# Interface mutations in a nanobody designed against NusB

The target was the transcription antitermination protein NusB.

Target sequence: MTQHEMRTIALQALYLANQSKTTDAEQVYERAKNALNLKSFPDYSKTLLEGILANKENLDSKLTSHLKKGWRLERLASIDRAILELGLYEMQNSKIIEPVAALNEALNLCDEFSSPKSKAFVNGVLANFVDRK

Starting nanobody, numbered sequentially along the chain: QVQLVESGGGLVQAGGSLRLSCAASGSNLSLYNVGWYRQAPGKQRDFLAVIKGIIKIEYADSVKGRFTISRDNAKNTAYLQMNSLKVEDTAVYYCAARLWGSSSETYWGQGTQVTVSS

Here is the predicted structure of the unmutated complex.
Amino acid sequence: MTQHEMRTIALQALYLANQSKTTDAEQVYERAKNALNLKSFPDYSKTLLEGILANKENLDSKLTSHLKKGWRLERLASIDRAILELGLYEMQNSKIIEPVAALNEALNLCDEFSSPKSKAFVNGVLANFVDRK
Amino acid sequence: QVQLVESGGGLVQAGGSLRLSCAASGSNLSLYNVGWYRQAPGKQRDFLAVIKGIIKIEYADSVKGRFTISRDNAKNTAYLQMNSLKVEDTAVYYCAARLWGSSSETYWGQGTQVTVSS
């Protein structure tokens, strides 16, 4: 199973967590395993999901500071919010890919799950973090 | 690699319905974007519908409201419910699956013939 596949599993789990407003990683694991018909949750997918959920307030605060004036994360499409949170987490915390590569992976997720307009938006927000601020 | 086998095609009268099945083996279909396409004689392969993970479903305008794509993860099978069939829906129907990523290959089934008679 590739890193990209494990990233997409984590993304879909985060999407479910955001919709249900659940931050309990074990509850999210079980929901995601059932929704995706997985026998087990891959290790890197667990690492991403646990890290994002544990740091969600900090991630969301940083993302919000780079939105247009008056915009809030809650106004974004749920998938775009999840991509931003996962992308920022990897950019700032990954030991296996560099921030620019993590940004590019977030854009690939937009190509697969979202829209060209959303891709441009996600790029505009995440580019502010390339220097690991 | 995933392997796909379509079934459920056949001859149907205009206005009728058919349900196509796409049975997958060799991999968990829920890790794929799963879609349906068709190719009429002398035409290019046309997109009909796709399930993108658990996130969204998209349809071609030409089949919106008449066709419904679905997936049964426990059976590792995708479906295309086709209602209100028209003669112009006559084609070979293909199931397609693609892993996510820029270098991912699309896997195709062999196709199943649907013929709509007036």

All structures and outcomes described here were predicted, and none was measured.

## CDR1 and CDR3

In trial 1, p.Asn28Tyr in the binder's CDR1 scored far below the starting design, which remained the working design. Asn28 had hydrogen-bonded to the backbone of target Asn37, whereas the variant could not be placed reliably on NusB. An aromatic ring may have been too bulky for this short polar contact.

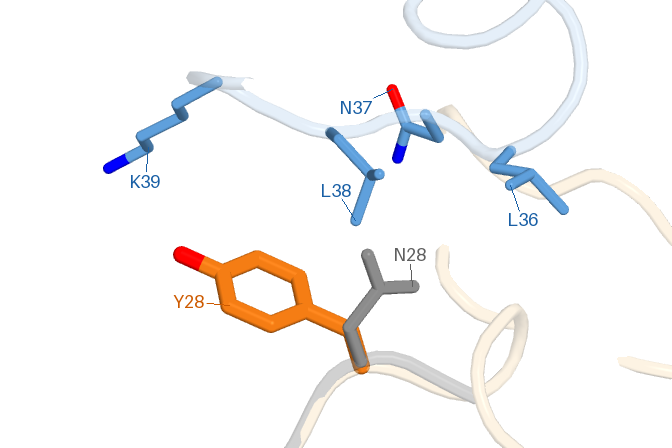
Close-up of p.Asn28Tyr overlaid on the earlier pose near target Leu36, Asn37 and Leu38, with the old side chain in gray, the new one in orange and target residues in blue. Each close-up shows one of several predicted models, with close polar atoms joined by dashes; only those that persist from model to model count as bonds in the text.

Trial 2, p.Gly101Glu in CDR3, gave a predicted loss and was discarded. The glycine backbone had hydrogen-bonded to target Glu112. The variant's binding mode was uncertain, but a carboxylate beside that acidic residue could have caused repulsion, crowding or both.

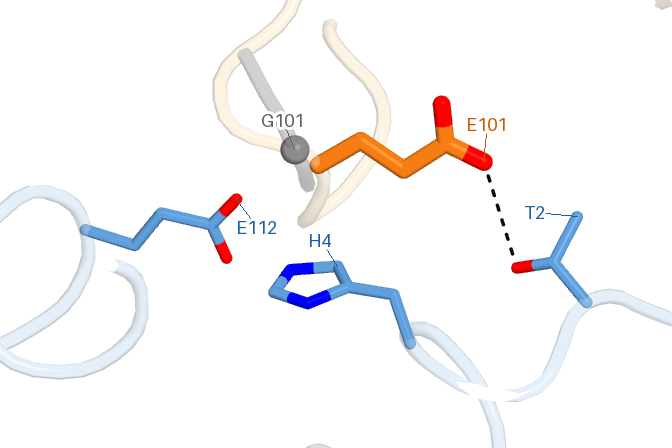
The p.Gly101Glu mutation with target Thr2, His4 and Glu112.

With p.Leu99Arg in CDR3, trial 3 produced a large predicted gain and became the working design. Leucine had rested against target Glu5; arginine kept that packing and added a salt bridge, probably a better match for an acidic neighbor. Elsewhere, binder Lys52 came into contact with target Phe113.

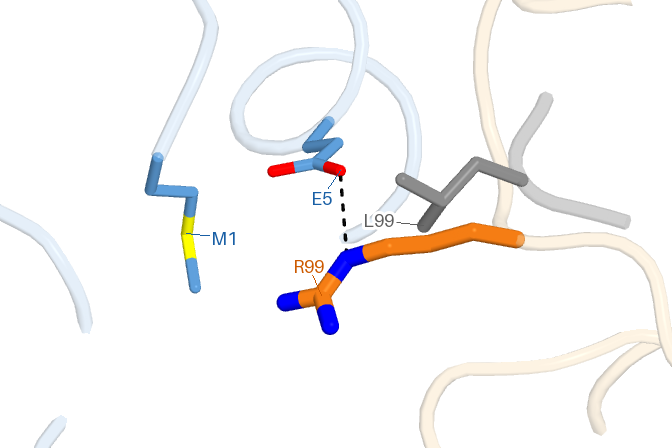
The p.Leu99Arg mutation beside target Met1 and Glu5.

Trial 4 introduced p.Trp100Ile at the next CDR3 position, and the modelled interaction got stronger, so the mutation was kept. Tryptophan had spread across target Thr8, Ile9, Gln12, Leu36 and Phe113, while isoleucine touched only Thr8 and Phe113. The reduced contact did not explain the gain, although a compact hydrophobic side chain may have fitted with less strain.

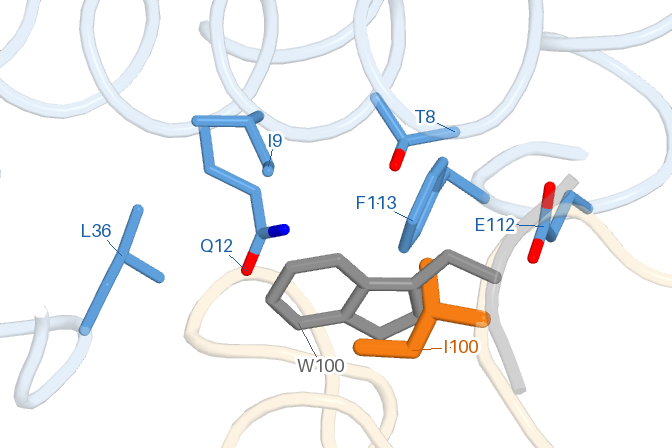
The p.Trp100Ile mutation among target Thr8, Ile9, Gln12, Leu36 and Phe113.

At the same position, p.Ile100Phe in trial 5 scored below the working design and was dropped. Phenylalanine retained the packing against target Thr8 and Phe113 and reached Gln12. Binder Asn33 gained a hydrogen bond to target Glu112, but the backbone of binder Ile55 lost its bond to target Tyr15, suggesting that the ring shifted neighboring loops.

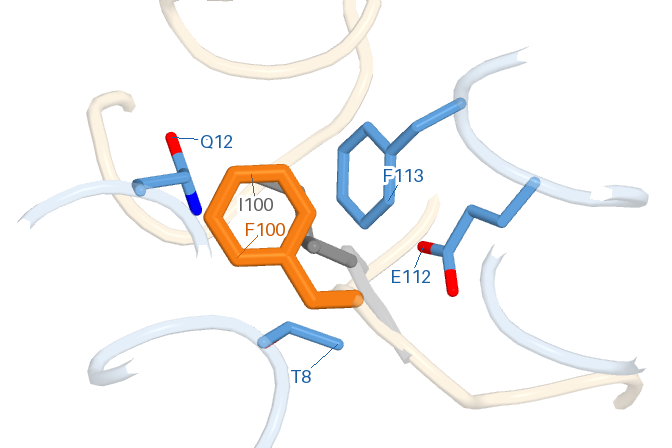
The p.Ile100Phe mutation with target Thr8, Gln12, Glu112 and Phe113.

The CDR3 variant in trial 6, p.Gly101Arg, was predicted to bind much more weakly and was not retained. The backbone hydrogen bond to target Glu112 disappeared, and arginine only grazed that residue and His4. Binder Leu31 gained contact with target Met1, but binder Ile55 lost its bond to target Tyr15, and framework Asn73 its packing against target Asn37. Since both charges fared poorly here, glycine's small size or backbone flexibility probably mattered.

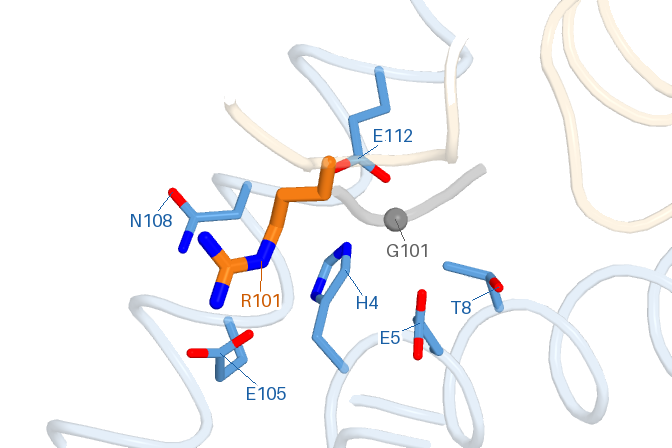
The p.Gly101Arg mutation near target His4, Glu5, Thr8 and Glu112.

## CDR2

Trial 7 placed p.Lys52Glu in CDR2 and gave a large predicted loss, leaving the working design unchanged. Lysine had lain against target Phe113, and no dependable arrangement emerged for the glutamate variant. Repulsion from nearby target Glu112 was a plausible cause.

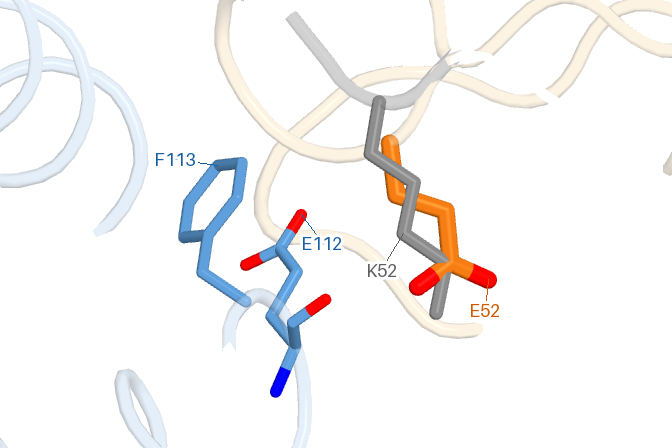
The p.Lys52Glu variant overlaid on the earlier pose, with target Glu112 and Phe113.

In trial 8, p.Lys52Tyr scored above the working design and was carried forward. Tyrosine also packed against target Phe113, perhaps offering that ring a broader surface. Binder Asn33 gained a hydrogen bond to target Glu112, while binder Lys56 bonded to the Glu112 backbone and met Phe113. Binder Ile55 lost its bond to target Tyr15, and binder Asn73 its packing against target Asn37, so the gain may have reflected a wider rearrangement.

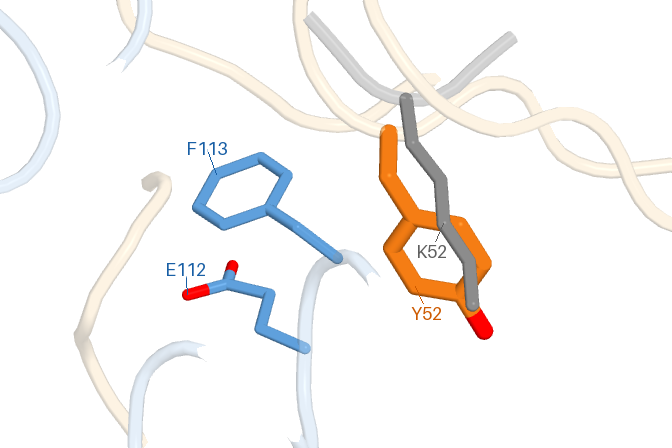
The p.Lys52Tyr mutation beside target Glu112 and Phe113.

Trial 9, p.Ile54Leu in CDR2, left the modelled interaction essentially unchanged, and isoleucine stayed. Leucine preserved the backbone hydrogen bond to target Gln12 and the packing against Leu16 and Leu36, trading side-chain contact with Gln12 for Ala35. Binder Asn28 also bonded to the target Leu36 backbone, and binder Ser102 met target Glu5. Either aliphatic residue appeared to suit this patch.

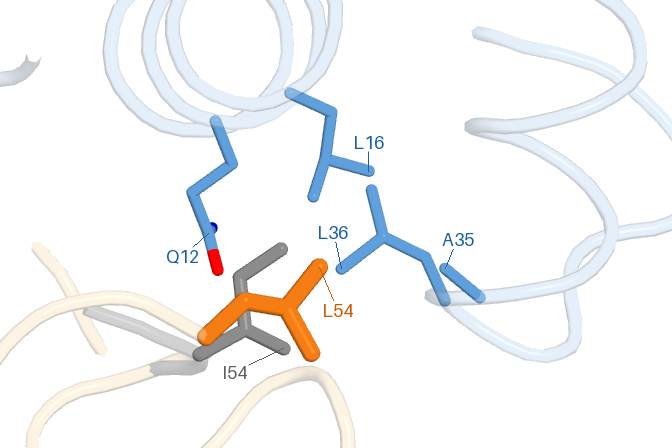
The p.Ile54Leu mutation among target Gln12, Leu16, Ala35 and Leu36.

## CDR1 and the facing target loop

With p.Ser30Lys in trial 10, the modelled interaction got much weaker, and the mutation was rejected. Ser30 in CDR1 had sat against target Leu36 and hydrogen-bonded to its backbone. The variant had no well-defined placement, possibly because a long, charged chain could not replace a small hydroxyl so close to the target.

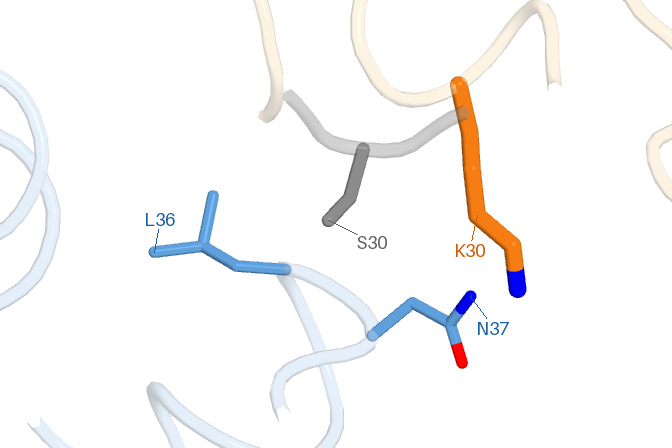
The p.Ser30Lys mutation with target Leu36 and Asn37.

Trial 11, p.Asn28Ser, brought a predicted loss, so asparagine was retained. Serine only brushed target Asn37 and lacked the hydrogen bond to its backbone. Together with the tyrosine result, this suggested that the site favored the reach and geometry of asparagine's amide.

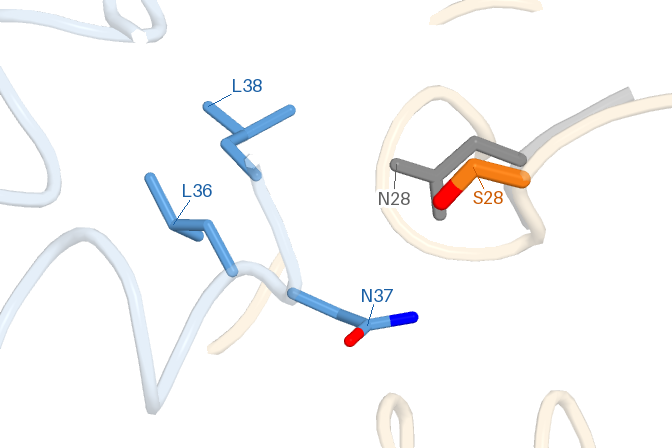
The p.Asn28Ser mutation near target Leu36, Asn37 and Leu38.

In trial 12, p.Leu31Phe in CDR1 scored about level with the working design and was not adopted. Leucine had made only glancing contact with target Met1 and Ile9. Phenylalanine packed against both and against Leu38, and binder Asn28 gained a hydrogen bond to the target Leu36 backbone, yet these additions brought no clear benefit.

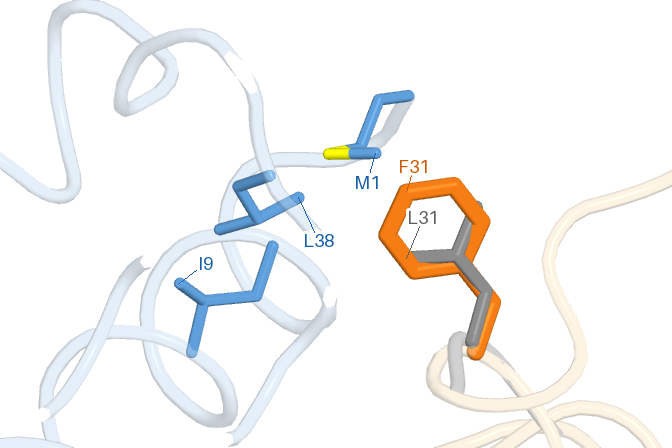
The p.Leu31Phe mutation with target Met1, Ile9 and Leu38.

## CDR3 and CDR2 against the target helices

Trial 13 restored the original CDR3 residue through p.Ile100Trp; this variant was predicted to bind more weakly and was set aside. Beyond isoleucine's contacts with target Thr8 and Phe113, tryptophan reached Glu5, Ile9, Gln12 and Glu112, while binder Lys56 lost its packing against target Ser114. As with phenylalanine, the bulk may have disturbed the surrounding fit.

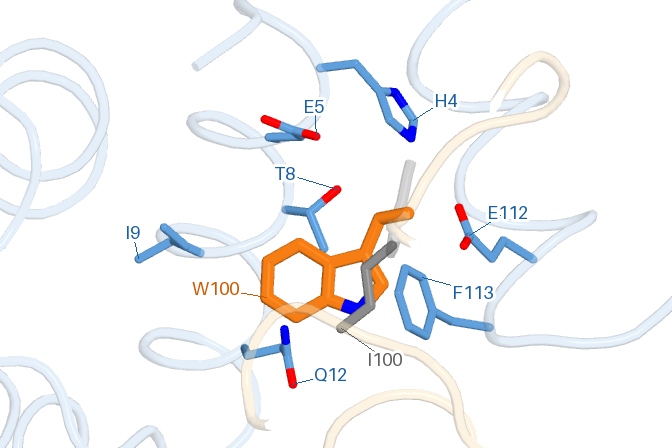
The p.Ile100Trp mutation among target Glu5, Thr8, Ile9, Gln12, Glu112 and Phe113.

The CDR2 mutation p.Ile54Gln scored below the working design in trial 14 and was discarded. The backbone hydrogen bond to target Gln12 and contact with Leu16 survived, but packing against Gln12 and Leu36 did not. Binder Lys56 again lost its packing against target Ser114. A polar amide probably suited the target's leucines less well than either aliphatic side chain.

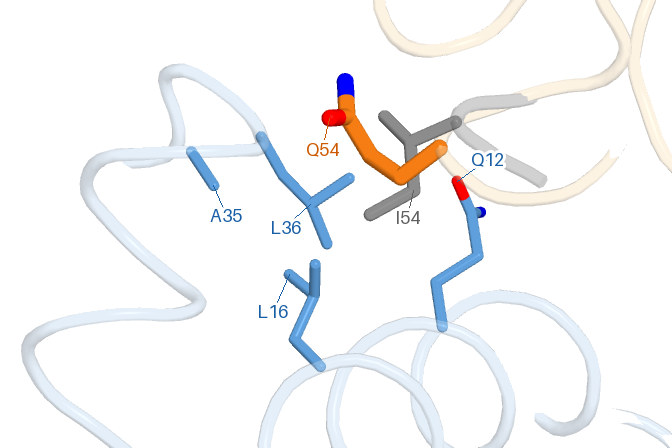
The p.Ile54Gln mutation with target Gln12, Leu16, Ala35 and Leu36.

Trial 15, p.Arg99Pro in CDR3, made the modelled interaction weaker, and arginine stayed. Proline gave up the salt bridge to target Glu5 and made no lasting contact in its place, supporting the inference that charge pairing helped here.

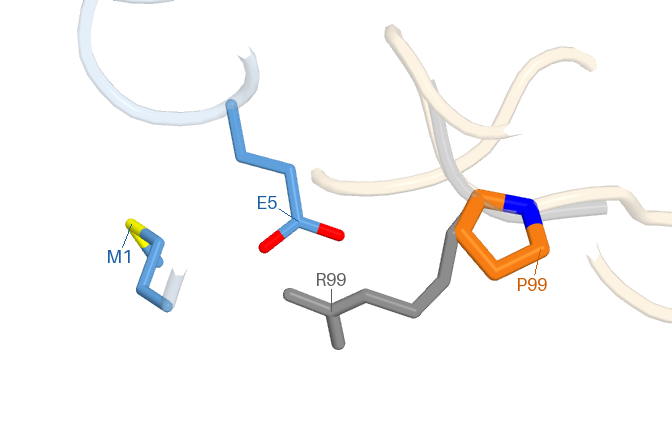
The p.Arg99Pro mutation beside target Met1 and Glu5.

For p.Tyr52Arg in CDR2, trial 16 showed no appreciable predicted change, so tyrosine was kept. Arginine still lay against target Phe113 and added a hydrogen bond to the Glu112 backbone. Binder Lys56 lost its own bond to that backbone and its packing against target Ser114, which may have offset the addition.

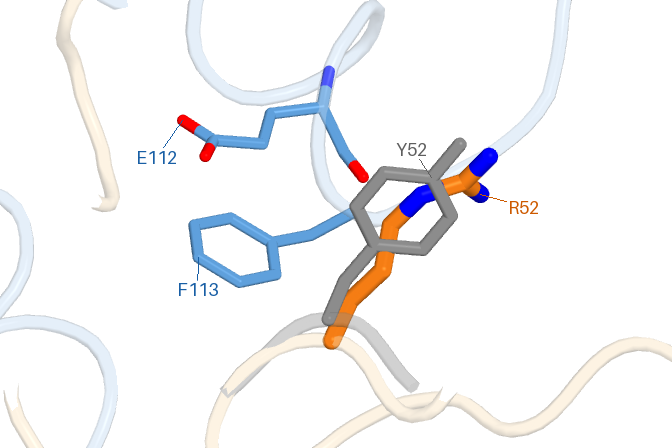
The p.Tyr52Arg mutation with target Glu112 and Phe113.

In trial 17, p.Ile55Pro in CDR2 caused a large predicted loss and was rejected. Isoleucine had nestled among target Gln12, Tyr15, Ile79 and Phe113, whereas the variant could not be positioned with confidence. Proline may have underfilled this largely hydrophobic site or distorted the loop.

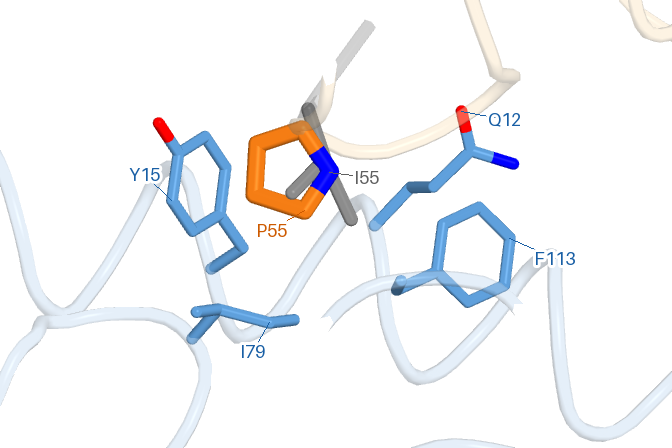
The p.Ile55Pro variant overlaid on the earlier pose, with target Gln12, Tyr15, Ile79 and Phe113.

## The whole interface

The best design carried p.Lys52Tyr/p.Leu99Arg/p.Trp100Ile. It scored far above the starting nanobody, and its interface was predicted with confidence.

Final sequence: QVQLVESGGGLVQAGGSLRLSCAASGSNLSLYNVGWYRQAPGKQRDFLAVIYGIIKIEYADSVKGRFTISRDNAKNTAYLQMNSLKVEDTAVYYCAARRIGSSSETYWGQGTQVTVSS

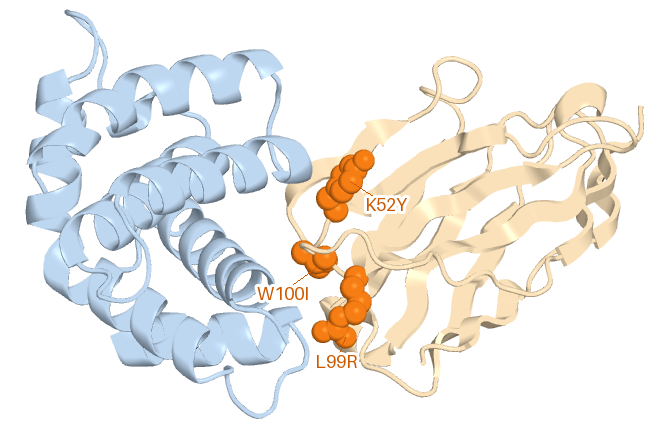
The final complex, with NusB in pale blue, the nanobody in pale orange and the side chains that differ from the start as orange spheres.

In the binder's CDR3, the predictions favored arginine at 99 to pair with target Glu5, compact isoleucine at 100 against target Thr8 and Phe113, and glycine at 101 beside target Glu112. In CDR2, they favored tyrosine or arginine at 52 against target Phe113, isoleucine or leucine at 54 against target Leu16 and Leu36, and isoleucine at 55. In CDR1, they favored the short polar Asn28 and Ser30, which bonded to the target backbone. Binder Asn33, Lys56 and Asn73 supplied further hydrogen bonds but were never varied.

The predictions disfavored glutamate at binder positions 52 and 101, arginine at 101, aromatic rings at 100, glutamine at 54, proline at 55 or 99, and side chains that gave up the hydrogen bonds at 28 and 30. Overall, they rewarded side chains matched to the local space and charge more consistently than those that simply touched more of NusB.